The target was a cofilin/tropomyosin family actin-binding protein from Entamoeba.

Target sequence: MNSFATLSADAAAQFKKFKIKRNPENCALILKINRSNSLIEVEEELDNTPLLDLQDYLPTTEPRFIVYSYKFETRDGRITYPLVLIYSSPTGINPQFSMIYTSCVASLQSSLPGVQRNYTVKDVEDLTDEWMIENLKKA

Starting minibinder sequence: GSVEEQAYDYLIELMEKYNDEEYVDRYMAVLRVDEAIRLYKEGKGAKSIEELKEKVKEIFAELRQ

Predicted structure:
């Protein structure tokens, strides 16, 4: 499968460190495709940023990928910190941007060991704890 | 340093090999590996890098249960 872009070496190194952050609750790596070099790069790393606050860091006119470390309580009461790939794909944007990002989702996830789930939002305002919990329970 | 890098690289290797990030508490794993590194540097824990890595493996195995 041919994807438009691949994860940059710098982004892969930053993700490796992200996986072992000492405070893994509500951390985010915001990733952007750089069309000039066909690399997926880290645009911003956020600490202690609940999903509601993450909304403010995301454009409504362009797609983004987010690697998010979420504090989740399993049904049996254990606390875990799943790593989730979020594909923010707002409706009503340039379809070329949407097609480029969509082509990369599978290969990006494969480049992020430990990220076993990806979820798409079509509206940045859907990024809520309720949304995340519902998705994690289905898996 | 290189001690921290080796210990955390090994922890990451274990997590990737066994695909247990859903089942392993990453917070507790990092906390316990930090303590093992601290004790190693103070001369109170593992006596070699090899022993430190074995401790990391023990930590990982205990948290998987």
């Amino acid at each position: 499968m041919n994807s438009f872009a691949t994860l940059s070496a710098d982004a892969a190194a930053q993700f490796k460190k992200f996986k072992i952050k000492r405070n893994p609750e509500n951390c985010a790596l915001i990733l952007k495709i750089n069309r000039s070099n066909s690399l997926i790069e880290v645009e911003e790393e956020l600490d202690n940023t609940p999903l509601l606050d993450l909304q403010d860091y995301l454009p409504t006119t362009e797609p983004r990928f987010i690697v998010y470390s979420y504090k989740f309580e399993t049904r049996d009461g254990r606390i875990t910190y799943p790593l989730v790939l979020i594909y923010s794909s707002p409706t009503g944007i340039n379809p070329q941007f949407s097609m480029i990002y969509t082509s990369c989702v599978a290969s990006l996830q494969s480049s992020l060991p430990g990220v076993q789930r990806n979820y798409t939002v079509k509206d940045v305002e859907d990024l809520t704890d309720e949304w995340m919990i519902e998705n994690l329970k289905k898996a | 340093g290189s001690v921290e890098e080796q210990a955390y690289d090994y922890l990451i290797e274990l997590m990737e090999k066994y695909n247990d990030e859903e089942y392993v508490d990453r917070y507790m794993a990092v906390l316990r590996v930090d303590e093992a590194i601290r004790l190693y540097k103070e001369g109170k824990g593992a006596k070699s890098i090899e022993e430190l890595k074995e401790k990391v493996k023990e930590i990982f195995a205990e948290l998987r249960q």

All structures and changes in binding described here were predicted by computation, not measured.

## Round 1: V30→I

Had V30→I been adopted, the binder would have held the target more weakly, by prediction. V30, in the binder's second helix, lay against target I20 and R22. The variant could not be placed reliably on the target, so crowding by the extra methyl group was only a possible explanation. The starting design remained the current lead.

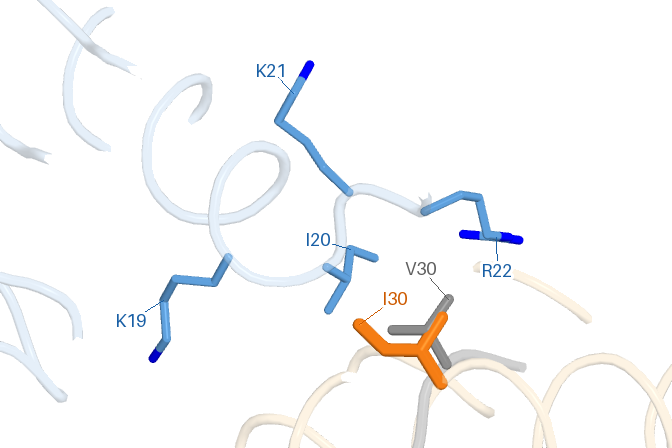
V30→I beside target I20 and R22, with the old side chain in gray, the new one in orange and target residues in blue. Dashes in these pictures mark polar contacts in a single prediction; the text follows the consensus of the predictions, so the two can differ.

## Round 2: N19→Y and E22→D

Next came two mutations in a binder loop, N19→Y and E22→D, which together left predicted binding about the same. Y19 kept a backbone hydrogen bond to target Q116, lost the asparagine's other hydrogen bond to it, and gained contact with target G114. The shorter D22 gave up packing and a salt bridge with target R117 and only grazed Q116. Gains may have offset losses, but the mutations were not tested separately. Neither was kept.

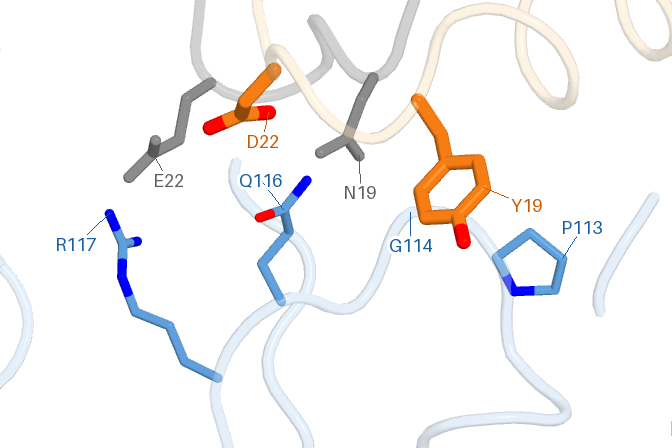
N19→Y and E22→D with target G114, Q116 and R117.

## Round 3: E16→W

The prediction placed E16→W below the current lead. E16, in the binder's first helix, formed a salt bridge with target K19 and rested against target P113. No dependable structure of the complex emerged with tryptophan, although a bulky, neutral ring could not have preserved the charge pair. Glutamate stayed.

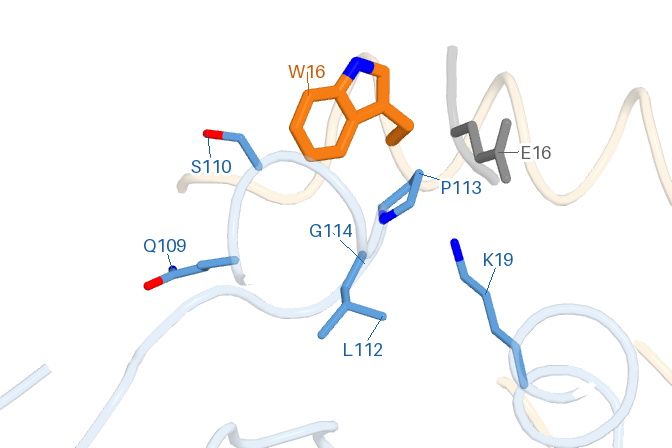
E16→W near target K19, L112, P113 and G114.

## Round 4: E21→Y

With E21→Y in place, the binder was expected to hold the target far more tightly. The loop glutamate had formed a salt bridge with target K19 and touched target G114. Tyrosine packed against both and also reached target L83. Its ring probably suited the leucine and the hydrocarbon stem of the lysine, whose charge still had a partner in binder E16. This variant became the current lead.

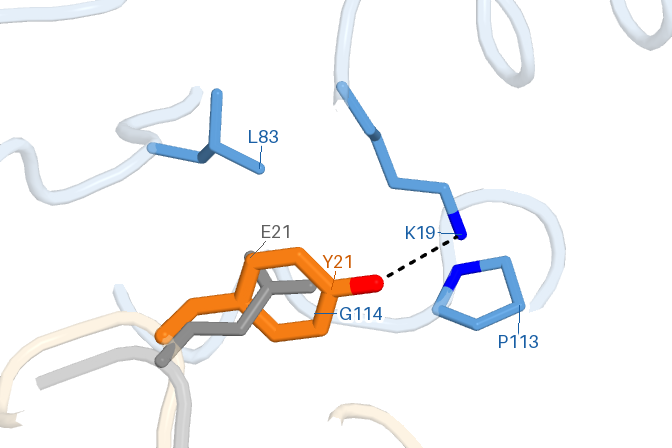
E21→Y among target K19, L83, P113 and G114.

## Round 5: E16→D

The next mutation, E16→D, greatly improved predicted binding. Aspartate, one methylene shorter, kept the salt bridge to target K19 but no longer lay against target P113. In the binder loop, E22 gained packing with target Q116, while the backbone hydrogen bonds from N19 to target Q116 and from E22 to target T80 disappeared. The shorter acid may have let the loop settle better, although the contacts did not account for so large a gain. D16 was carried forward with Y21.

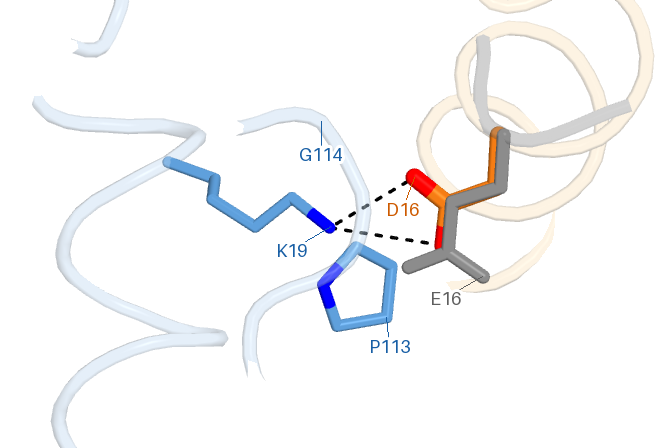
E16→D with target K19, P113 and G114.

## Round 6: D16→P and D34→G

Modelling put the pair D16→P and D34→G far below the current lead, and both were discarded. Binder D16 had formed a salt bridge with target K19, and binder D34, in the second helix, another with target R22. The variant lacked both acids and had no well-defined position on the target. Proline and glycine also tend to destabilize helices, so either mutation could have done harm through charge or structure.

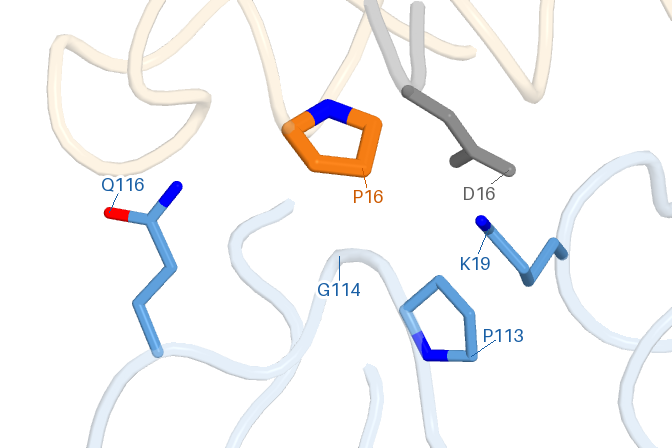
D16→P near target K19, P113, G114 and Q116.

## Round 7: A61→E

Had A61→E been adopted, the predicted hold on the target would have been about equally tight. Position 61 lay in the binder's third helix, where neither alanine nor glutamate made lasting contact with the target. The added charge apparently had no partner there, and the current lead was unchanged.

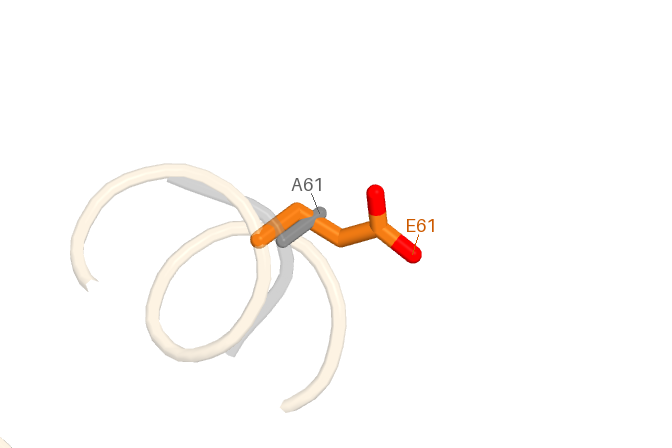
A61→E, with no target residue near enough to be drawn.

## Round 8: Y8→M and A61→E

This round combined Y8→M with A61→E, and the pair improved predicted binding. In the binder's first helix, methionine packed against target I20 as tyrosine had, while E61 again found no steady partner on the target. Since A61→E alone had been neutral, Y8→M was the likelier cause. A flexible nonpolar chain may have fitted the branched isoleucine better than a rigid ring did. Both mutations entered the current lead.

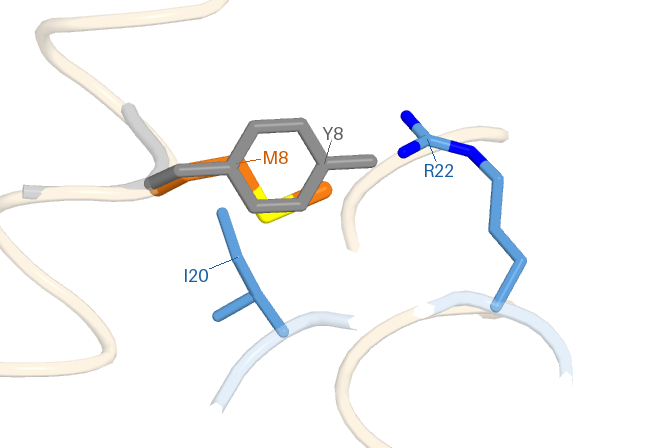
Y8→M beside target I20 and R22.

## Round 9: R26→S

In predicted binding, R26→S ranked far below the current lead. From the binder's second helix, R26 had hydrogen-bonded to target S69 and to the backbone of target K19 and Y81, while lying against target Y81 and L83. Serine merely brushed Y81, and binder Y21 also lost a hydrogen bond to target K19.

New contacts appeared from binder D16, E22 and Y27 to target P113, T80 and R22, respectively, but did not compensate. Arginine's long reach and multiple hydrogen-bond donors seemed to matter here, and it was retained.

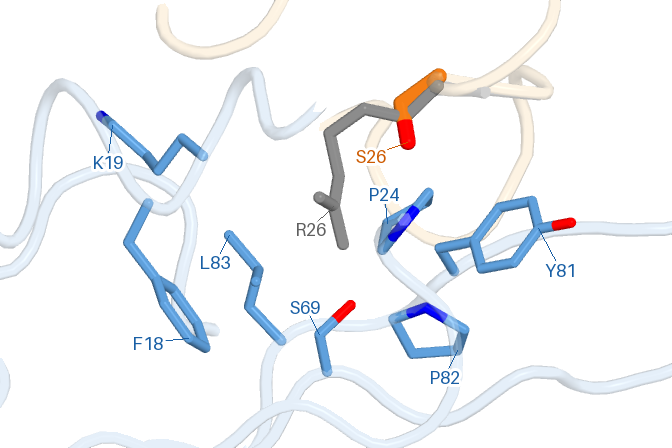
R26→S among target K19, S69, Y81 and L83.

## Round 10: D25→S

A binder carrying D25→S was expected to hold the target far more weakly. D25, in the loop just before the binder's second helix, rested against target I79, whereas serine made only glancing contact with target I79 and Y81. This small change hardly explained so large a loss. The aspartate may also have helped shape the loop or cap the helix, and it stayed in the current lead.

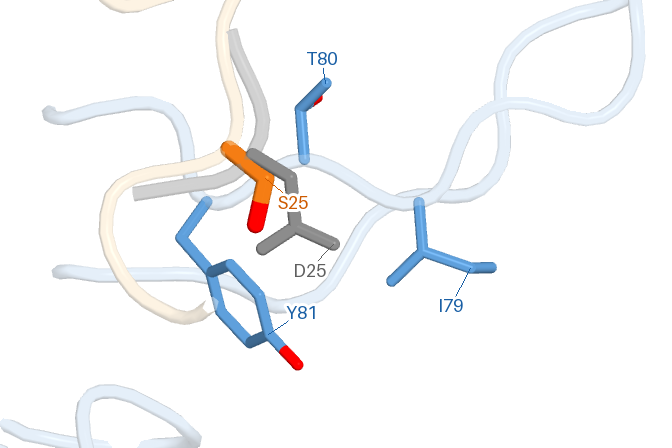
D25→S with target I79, T80 and Y81.

## Round 11: Y23→S

Another loop mutation, Y23→S, weakened predicted binding and was set aside. The binder's tyrosine had packed against target R78, and serine made a backbone hydrogen bond to it instead. Binder Q65 lost its own backbone hydrogen bond to R78, and binder E22 traded packing with target Q116 for a backbone hydrogen bond to target T80. The new bonds apparently could not replace the broad surface that an aromatic ring offers an arginine.

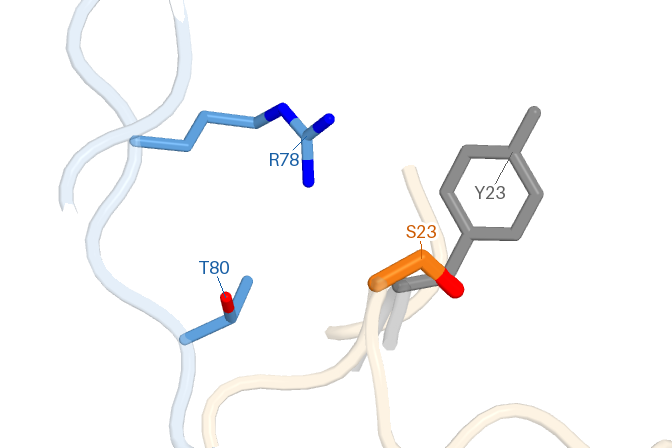
Y23→S beside target R78 and T80.

## Round 12: R64→I

The calculation placed R64→I below the current lead, so arginine was kept. R64, in the binder's third helix, had only skimmed target R78, and isoleucine made no persistent target contact. Binder N19 and E22 regained backbone hydrogen bonds to target Q116 and T80, respectively, while E22 stopped packing against Q116. With so little direct contact at stake, the loss may have come indirectly through the loop.

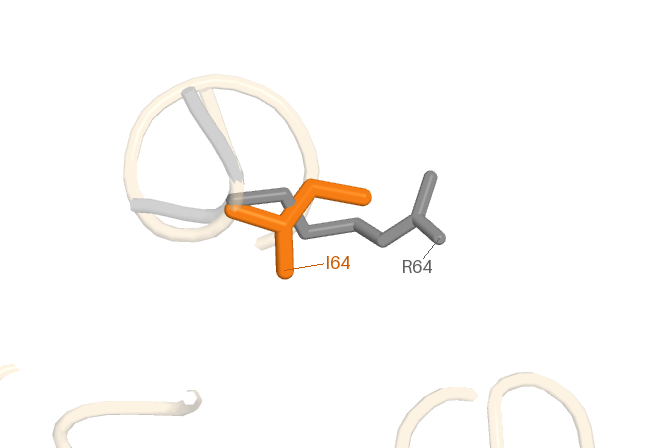
R64→I, with no target residue within drawing distance.

## Round 13: D25→V

Had D25→V been accepted, the target would have been bound far more weakly, according to the model. Valine might have seemed a natural partner for the nonpolar target I79, which binder D25 touched, yet the variant gave no trustworthy bound arrangement. As with serine, the missing carboxylate may have mattered, and valine's branching could also have strained the loop. The mutation was dropped.

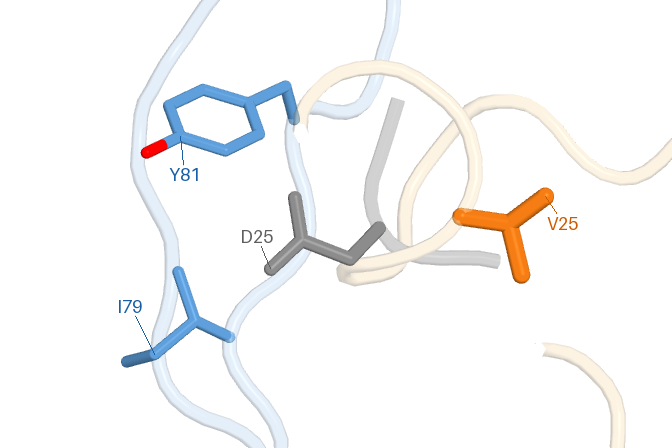
D25→V laid onto the earlier design's pose, beside target I79 and Y81.

## Round 14: N19→Q

The next case was N19→Q, which lowered predicted affinity. In the current lead, this loop asparagine lay against target Q116. The longer glutamine made a backbone hydrogen bond to it instead, and binder E22 again exchanged packing with Q116 for a backbone hydrogen bond to target T80. The same exchange had accompanied Y23→S and R64→I, suggesting a less favorable seating of the loop without proving a cause. N19 was retained.

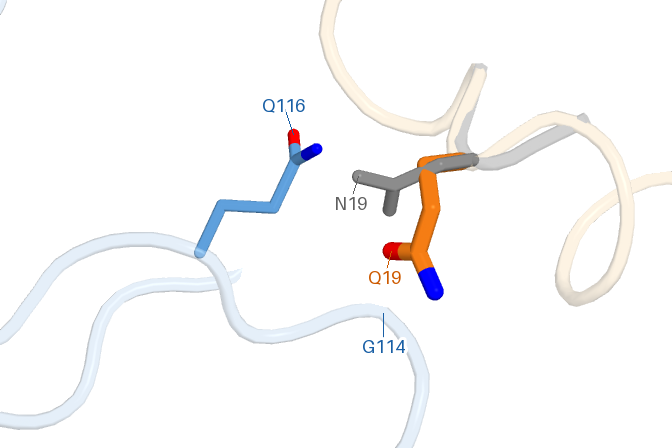
N19→Q with target G114 and Q116.

## Round 15: D25→L

Computed binding for D25→L fell far below that of the current lead, and it was not kept. Leucine made no stable contact with target I79 or any other target residue. Packing was also lost from binder Y21, E22 and R26 to target L83, Q116 and Y81, respectively. Serine, valine and leucine had all fared much worse despite their different sizes and polarities, which suggested that aspartate helped position its neighbors.

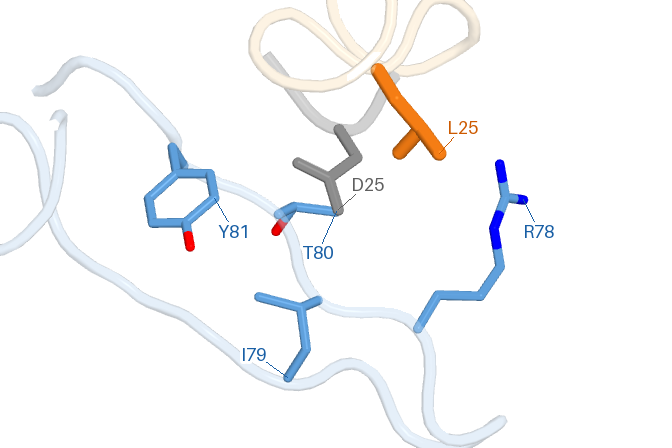
D25→L near target R78, I79, T80 and Y81.

## Round 16: K53→L

With K53→L, the binder was predicted to hold the target about as tightly as before. Neither lysine nor leucine at this position in the binder's third helix engaged the target consistently, which probably explained why removing the charge mattered so little. The current lead stood.

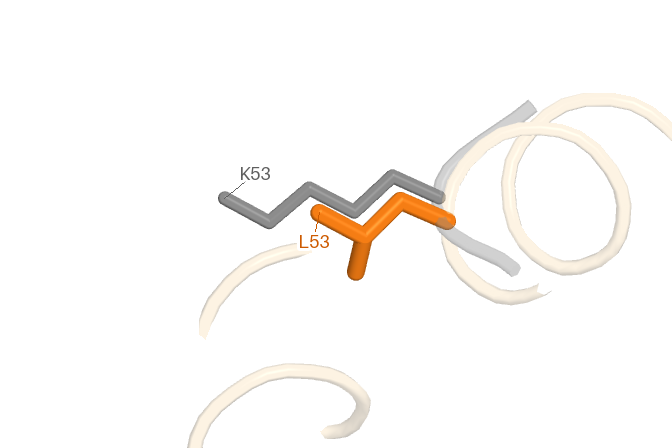
K53→L, with no target residue close enough to show.

## The resulting design

The best design of the series was the lead from round 8, carrying Y8→M, E16→D, E21→Y and A61→E. It ranked far above the starting design in predicted binding, and its interface was modelled with confidence.

Final sequence: GSVEEQAMDYLIELMDKYNDYEYVDRYMAVLRVDEAIRLYKEGKGAKSIEELKEKVKEIFEELRQ

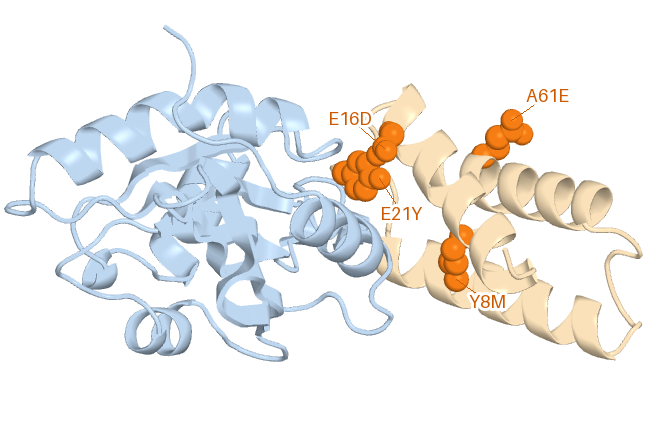
The whole final complex, with the target in pale blue, the binder in pale orange and the side chains that differ from the start as orange spheres.

## What the target favored

Around target K19 and L83, the predictions favored three binder residues: a short acid at position 16 to pair with the lysine, a tyrosine at 21 to pack against both, and an arginine at 26 to reach target S69 and the nearby backbone. Along target R78 and I79, they favored an aromatic ring at binder position 23 and, strongly, aspartate at 25. Target I20 was covered by nonpolar binder residues at 8, 12 and 30, with methionine apparently preferred to tyrosine at 8, and valine to isoleucine at 30.

The binder acids D9, E22 and D34 paired with target K16, R117 and R22, respectively, and binder Y27 lay against target P24 and Y81, although none of these four binder positions was tested alone. Binder positions 53 and 61 tolerated the substitutions tried.

The predictions argued against tryptophan at binder position 16, serine at 23 or 26, and serine, valine or leucine at 25. They also disfavored glutamine at 19, isoleucine at 64, and the joint replacement of the helical acids at 16 and 34 by proline and glycine. Side-chain length mattered alongside chemistry, since a single carbon more or less at position 16, 19 or 30 was enough to change predicted binding.